Interviewer: The target is a bacterial four helix bundle protein: MVTVLTSEILLKRLTKYAINCQMLTLILPRTEHNIIYGKQLIRSSSSPAANYIEAIEAPTGKEFAHRLKVSRKETRETNYWLEIIKETNLKELKVGSRCDELISEGTELMTSSLSYKVGFLSKEDDI

The starting minibinder is: MIDFSNFSKEDMRKFVKEISPFLSPKNRKKLEEAVEAILSSEDGDEEDMRAIFVLALHVVEDQDR

Co-folded model of the target and the binder:
């Protein structure tokens, strides 16, 4: 059986991404600009999961597509804030490495390059 | 494995038609409407459309179980 990306798996992944972004703000030096960037990061990084929940519950295909678009747009914005934080905290090696990890995760969440086998084609008539 | 990286708009439409018989009537309509909304958008690039298309497939397939 080929692993199929499910709505539950993706929602857990988006939620973990938001939590990890919030945890990054805890290791930032307490400068005025980092307080501002941290607030933006927390707002933007929690939005993808929230919009994905709305997409799951969407009553129409148009709202479904809209919520997925917003989820992706907010993931792109989160990567923007992570780049800002990385480039404005260069002395903090742990911040830089954490930003790189989160930027990589955000990029994966935004791309169609995740290969998988569609469950309809691999599961029919099996179990 | 299906690699959607090079799917054109026509490839995406064809794929939806091919899997539609395996979907419930409700989720078939939902996916077809979503794909049309995704592919008719003027301001998205093709990579964005592909990524959103793939997400839509995952959610609808999971909802059909």

Where do they meet?

Designer: Binder helices 2 and 3 lie against a helical target surface that includes F64, L68 and R72, while helix 1 and the N-terminus meet the target loop around Y116 and F120. All structures and outcomes here are predicted, not measured. Each design is compared with the best so far, the reference.

Interviewer: What's A37P/D48S/L55V/E61D likely to do to binding?

Designer: Binder A37 grazes the target, D48 forms salt bridges with target R72 and R76, L55 touches L68, and E61 hydrogen-bonds to the F120 backbone. The changes likely diminish binding greatly. No reliable pose emerges, but proline may disrupt helix 2, and serine cannot form those salt bridges.

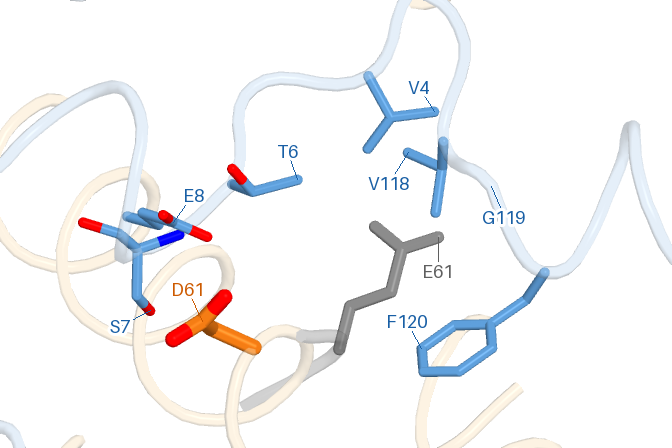
E61D, overlaid on the earlier pose near target G119 and F120, with the old side chain gray, the new orange and target residues blue. In every panel, a dashed line is a polar contact in that particular model; a bond that most other predictions lack is treated as absent in the text.

Interviewer: Following K30R/A34S/A51G/L55E, how does the binder compare?

Designer: Binder K30 hydrogen-bonds to the target's A58 backbone, A34 touches G61 and F64, A51 meets R72, T111 and S112, and L55 meets L68. Predicted binding is comparable, so the reference stays. R30 adds bonds to the target's A55 and I56 backbone, S34 adds A65, and E55 adds L10 and R72, while G51 loses most contact. Gains and losses may cancel.

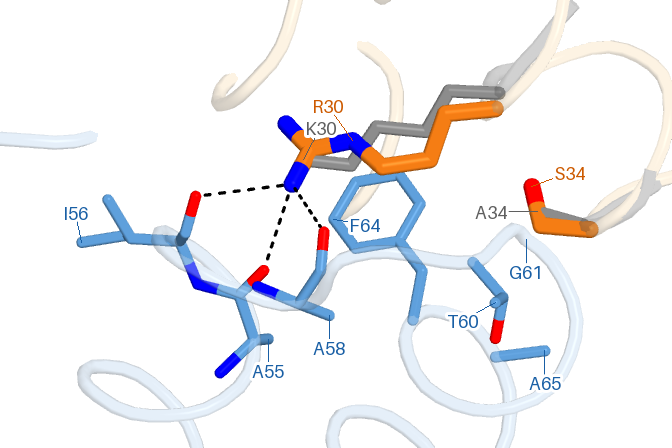
K30R/A34S beside target A55, I56, A58 and F64.

Interviewer: Is complex formation favoured or disfavoured by L23W/E61T?

Designer: Binder L23 grazes target F120, and E61 bonds to that residue's backbone. Formation is predicted to be disfavoured. W23 only brushes target Y116, and T61 hydrogen-bonds to Y116 instead of F120. Threonine may be too short to hold that part of the loop.

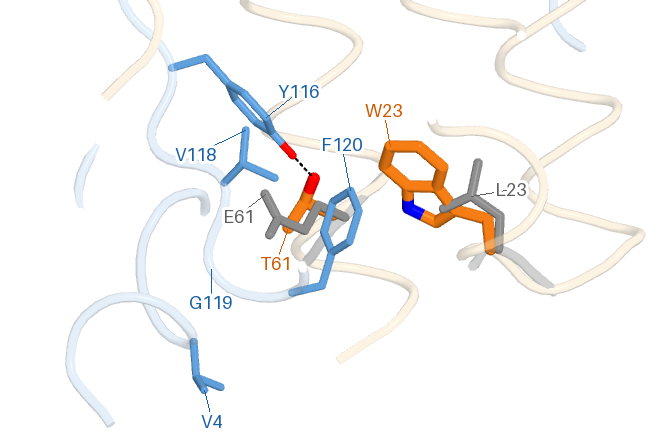
L23W/E61T near target Y116 and F120.

Interviewer: Rank F15V/I38L/L55Y/A56S against the reference: which binds more strongly?

Designer: Binder F15 has no steady partner, while I38, L55 and A56 touch target A65, L68 and F64 respectively. The reference is predicted to be far stronger. Y55 gains a hydrogen bond to the target's L109 backbone, but L38 barely reaches A65 and binder I52 loses R72. Disturbed packing may outweigh the new bond.

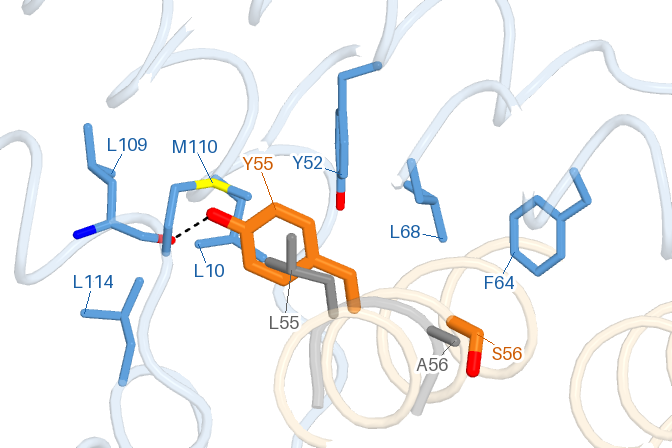
L55Y/A56S near target L10, F64, L68 and L109.

Interviewer: Is E18K/A37I/H58Q/V59I predicted to be the better binder?

Designer: Binder E18 has no steady partner, and A37 grazes target K62, A65 and K69. H58 bonds to target L5 and Y116, and V59 touches Y52, I56 and F64. Yes, it is predicted better and becomes the reference. K18 reaches target I127, I37 rests against K62 and A65, Q58 keeps the L5 bond and adds T6, and I59 keeps valine's partners. The larger isoleucines plausibly fill space, though no change is isolated.

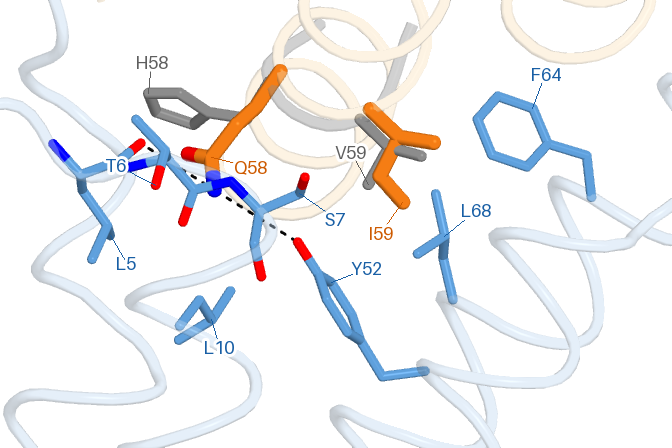
H58Q/V59I beside target L5, T6, Y52 and F64.

Interviewer: What's F15V/E33T/S41R/L57A likely to do?

Designer: Binder F15 now touches target V118 and L121, E33 bonds to the G61 backbone, S41 grazes K69, and L57 meets Y116. Binding likely falls sharply, and the pose is uncertain. Shrinking F15 and L57 may remove hydrophobic support for the target loop.

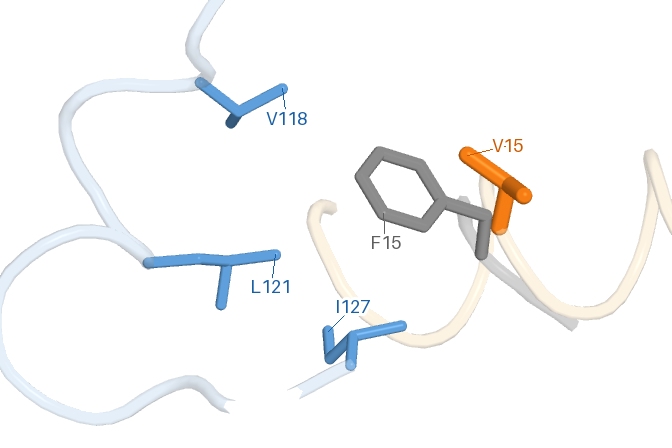
F15V, overlaid on the earlier pose near target V118, L121 and I127.

Interviewer: How does the binder compare after A34D/D62Q?

Designer: Binder A34 sits against target G61, F64 and A65, and D62 hydrogen-bonds to both the backbone and side chain of target S7. Predicted binding is far worse, with no dependable pose. Aspartate may bury a charge at 34, while glutamine may be too long for the bonds at 62.

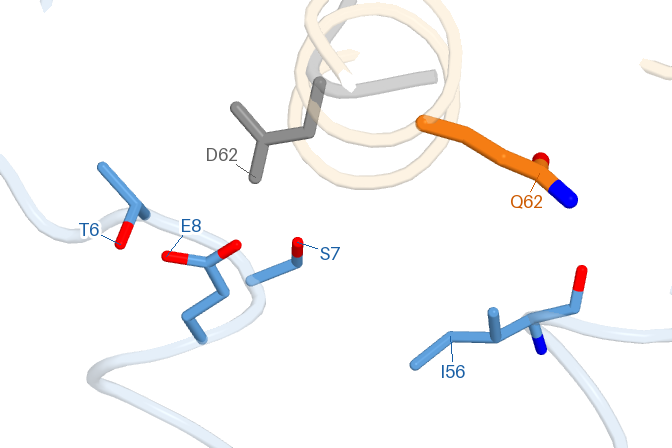
D62Q, overlaid on the earlier pose near target T6 and S7.

Interviewer: Does L23M/A34I favour or disfavour the complex?

Designer: Binder L23 touches target F120, and A34 meets G61, F64 and A65. The complex is strongly disfavoured in the prediction. Both replacements keep those partners, but binder I38 loses target A65. Isoleucine at 34 may wedge the helices apart.

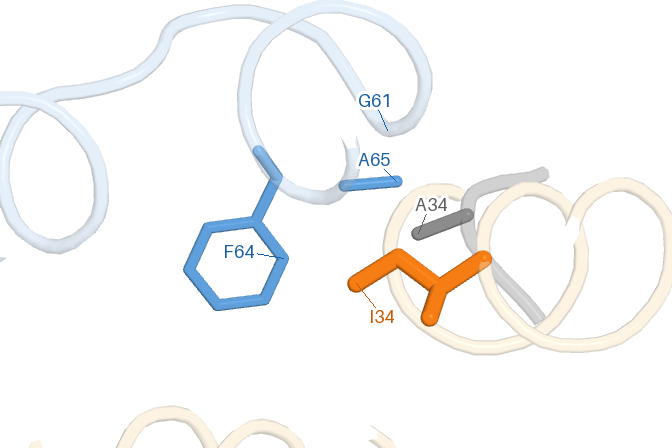
A34I against target G61, F64 and A65.

Interviewer: Which binds more strongly, E33K/Q63M or the reference?

Designer: Binder E33 and Q63 hydrogen-bond to the target backbone at G61 and I56 respectively. The reference is expected to bind far more strongly. The variant cannot be placed confidently, but lysine reverses a charge and methionine lacks glutamine's amide, so both bonds may be lost.

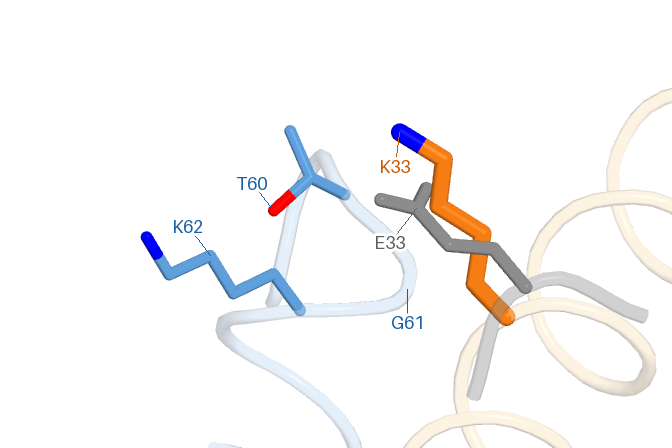
E33K, overlaid on the earlier pose near target T60, G61 and K62.

Interviewer: Is E33H/I37M predicted to bind better?

Designer: Binder E33 bonds to target G61, and I37 lies against K62 and A65. No, it is predicted far worse. With no trustworthy pose, I can only infer that histidine replaces glutamate's bond poorly, or that flexible methionine fits less snugly.

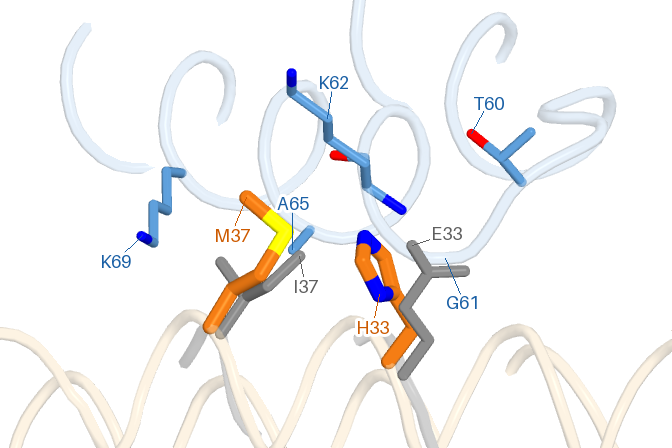
E33H/I37M, overlaid on the earlier pose near target G61, K62 and A65.

Interviewer: What's the likely effect of D3Y/K30W/D48Y/L55S?

Designer: Binder D3 grazes target L114, K30 bonds to A58, D48 pairs with R72 and R76, and L55 touches L68 and S113. Binding likely drops a great deal. The pose shifts: Y3 meets target S115 and W30 keeps the A58 bond, but Y48 lacks the salt bridges and S55 trades its partners for F64. Helix 3 may have lost its anchoring.

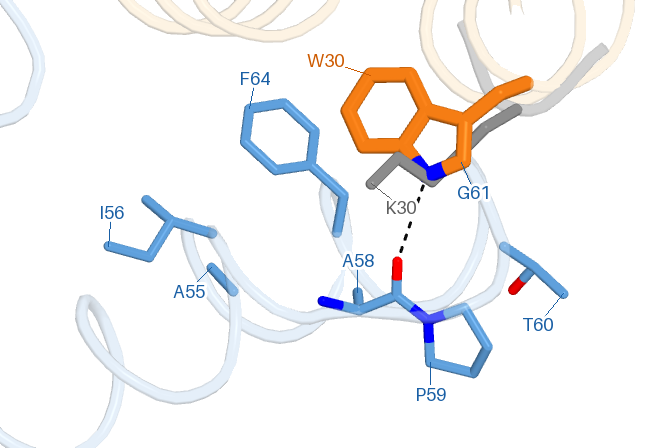
K30W beside target A58, T60, G61 and F64.

Interviewer: Following I52L/L55Q, how does binding compare?

Designer: Binder I52 touches target L68, K69 and R72, and L55 touches L68 and S113. This design is predicted to bind better and becomes the reference. L52 keeps the same partners and Q55 meets target L10 and L68, although binder Q58 loses its L5 bond. Leucine may fit more comfortably, and glutamine offers slender reach, but the contacts don't clearly explain the gain.

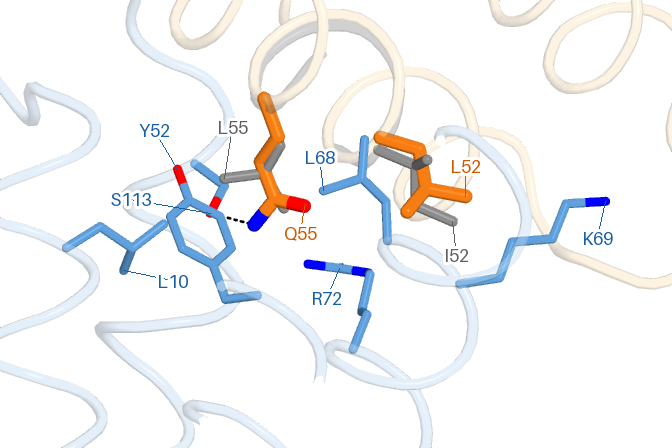
I52L/L55Q beside target L10, L68, K69 and R72.

Interviewer: Is complex formation favoured by S5V/K18H/V54H/I59V?

Designer: Binder S5 and K18 only brush target L114 and D126. V54 touches target S113, L114 and Y116, and I59 meets Y52, I56 and F64. Formation is predicted to be heavily disfavoured, with no settled pose. Earlier designs accommodate valine at 59, so crowding by H54 is a plausible suspect.

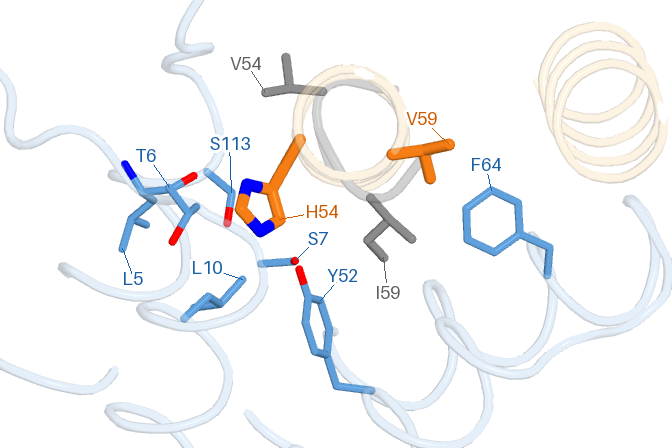
V54H/I59V, overlaid on the earlier pose near target Y52, F64 and S113.

Interviewer: How does I19V/A51V rank against the reference?

Designer: Binder I19 touches target L121, and A51 skims R72, M110, S113 and L114. The two look equivalent in predicted binding, so the reference stays. V19 keeps target L121, and V51 presses against R72, T111 and L114. The added contact brings no evident benefit.

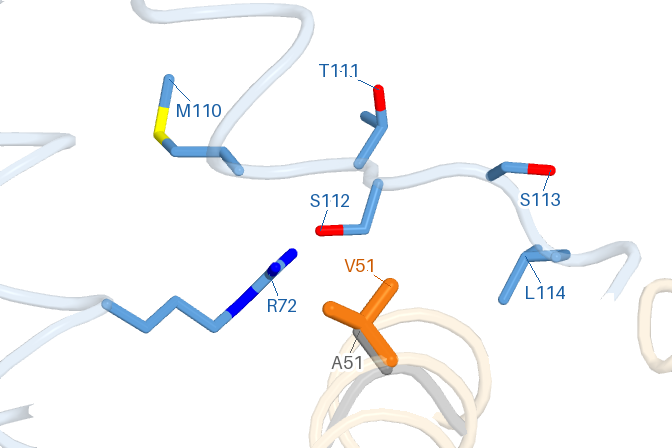
A51V near target R72, T111 and L114.

Interviewer: Is K30S/E33N/A34W/I38F predicted to be the better binder?

Designer: Binder K30 and E33 bond to the target backbone at A58 and G61, A34 nestles against G61, F64 and A65, and I38 grazes A65. No, it is predicted far worse, and its placement is unreliable. The shorter polar residues may miss their bonds, while tryptophan probably overfills position 34.

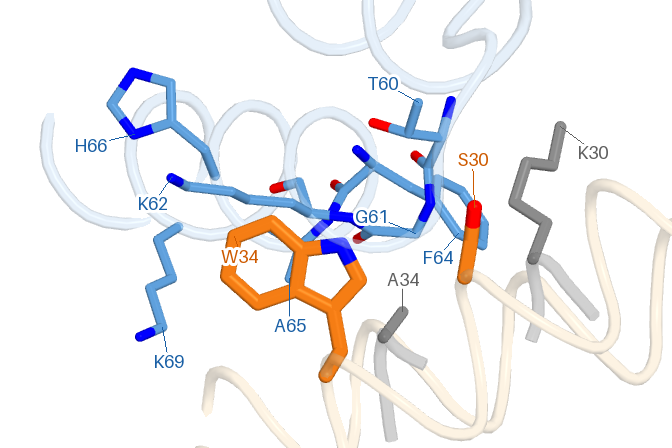
K30S/A34W, overlaid on the earlier pose near target T60, G61, F64 and A65.

Interviewer: What's A34G/R50M/L52Q/Q55H likely to do to binding?

Designer: Binder A34 touches target G61, F64 and A65, and R50 grazes L114. L52 meets target L68, K69 and R72, and Q55 meets L10 and L68. Binding likely weakens greatly. G34 barely reaches its partners, M50 has none that persist, Q52 keeps leucine's, and H55 loses target L68. Thinner packing may outweigh a new salt bridge between binder D43 and target K69.

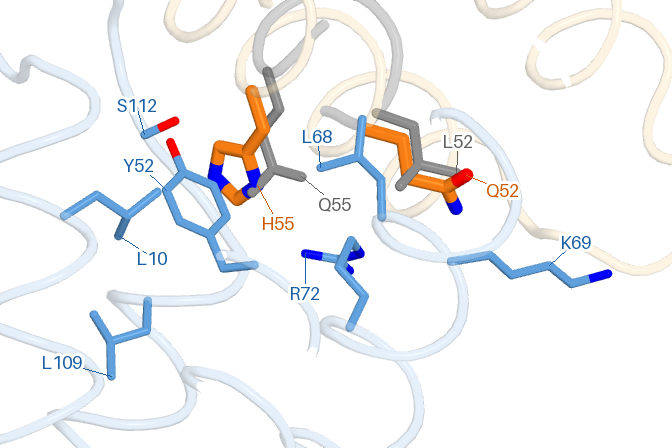
L52Q/Q55H near target L10, L68, K69 and R72.

Interviewer: Which design is best overall?

Designer: The one carrying E18K/A37I/I52L/L55Q/H58Q/V59I, predicted to bind far better than the start: MIDFSNFSKEDMRKFVKKISPFLSPKNRKKLEEAVEIILSSEDGDEEDMRALFVQALQIVEDQDR

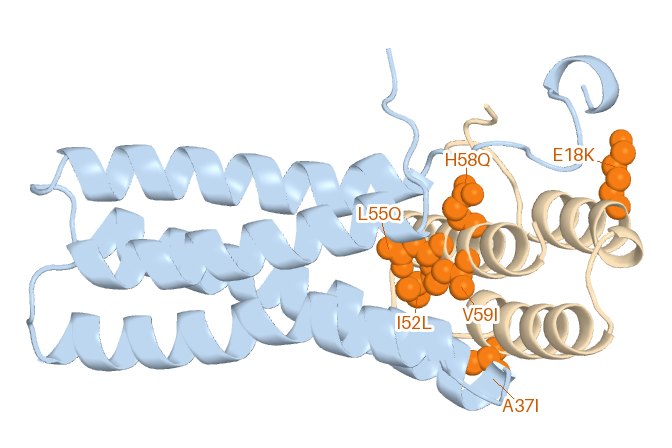
The final complex, with the target pale blue, the binder pale orange and side chains that differ from the start as orange spheres.

Interviewer: What does this target want from a binder?

Designer: The changes come in groups, so preferences at single positions are inferences. The predictions favour aliphatic packing along the target's helices: binder I37 on K62 and A65, L52 on L68, K69 and R72, and I59 on Y52, I56 and F64. A slender glutamine at 55 reaches target L10 and L68, while binder V54 and L57 support target Y116.

Around that packing, they favour polar anchors: binder K30, E33 and Q63 for the target backbone, E61 for the loop, D62 for target S7, and acidic D48 for target R72 and R76. Binder position 34 should stay small, with alanine retained and serine apparently tolerated. The predictions argue against bulk, charge or glycine there, rings at 54 or 55, proline in helix 2, and giving up the acids at 33 and 48.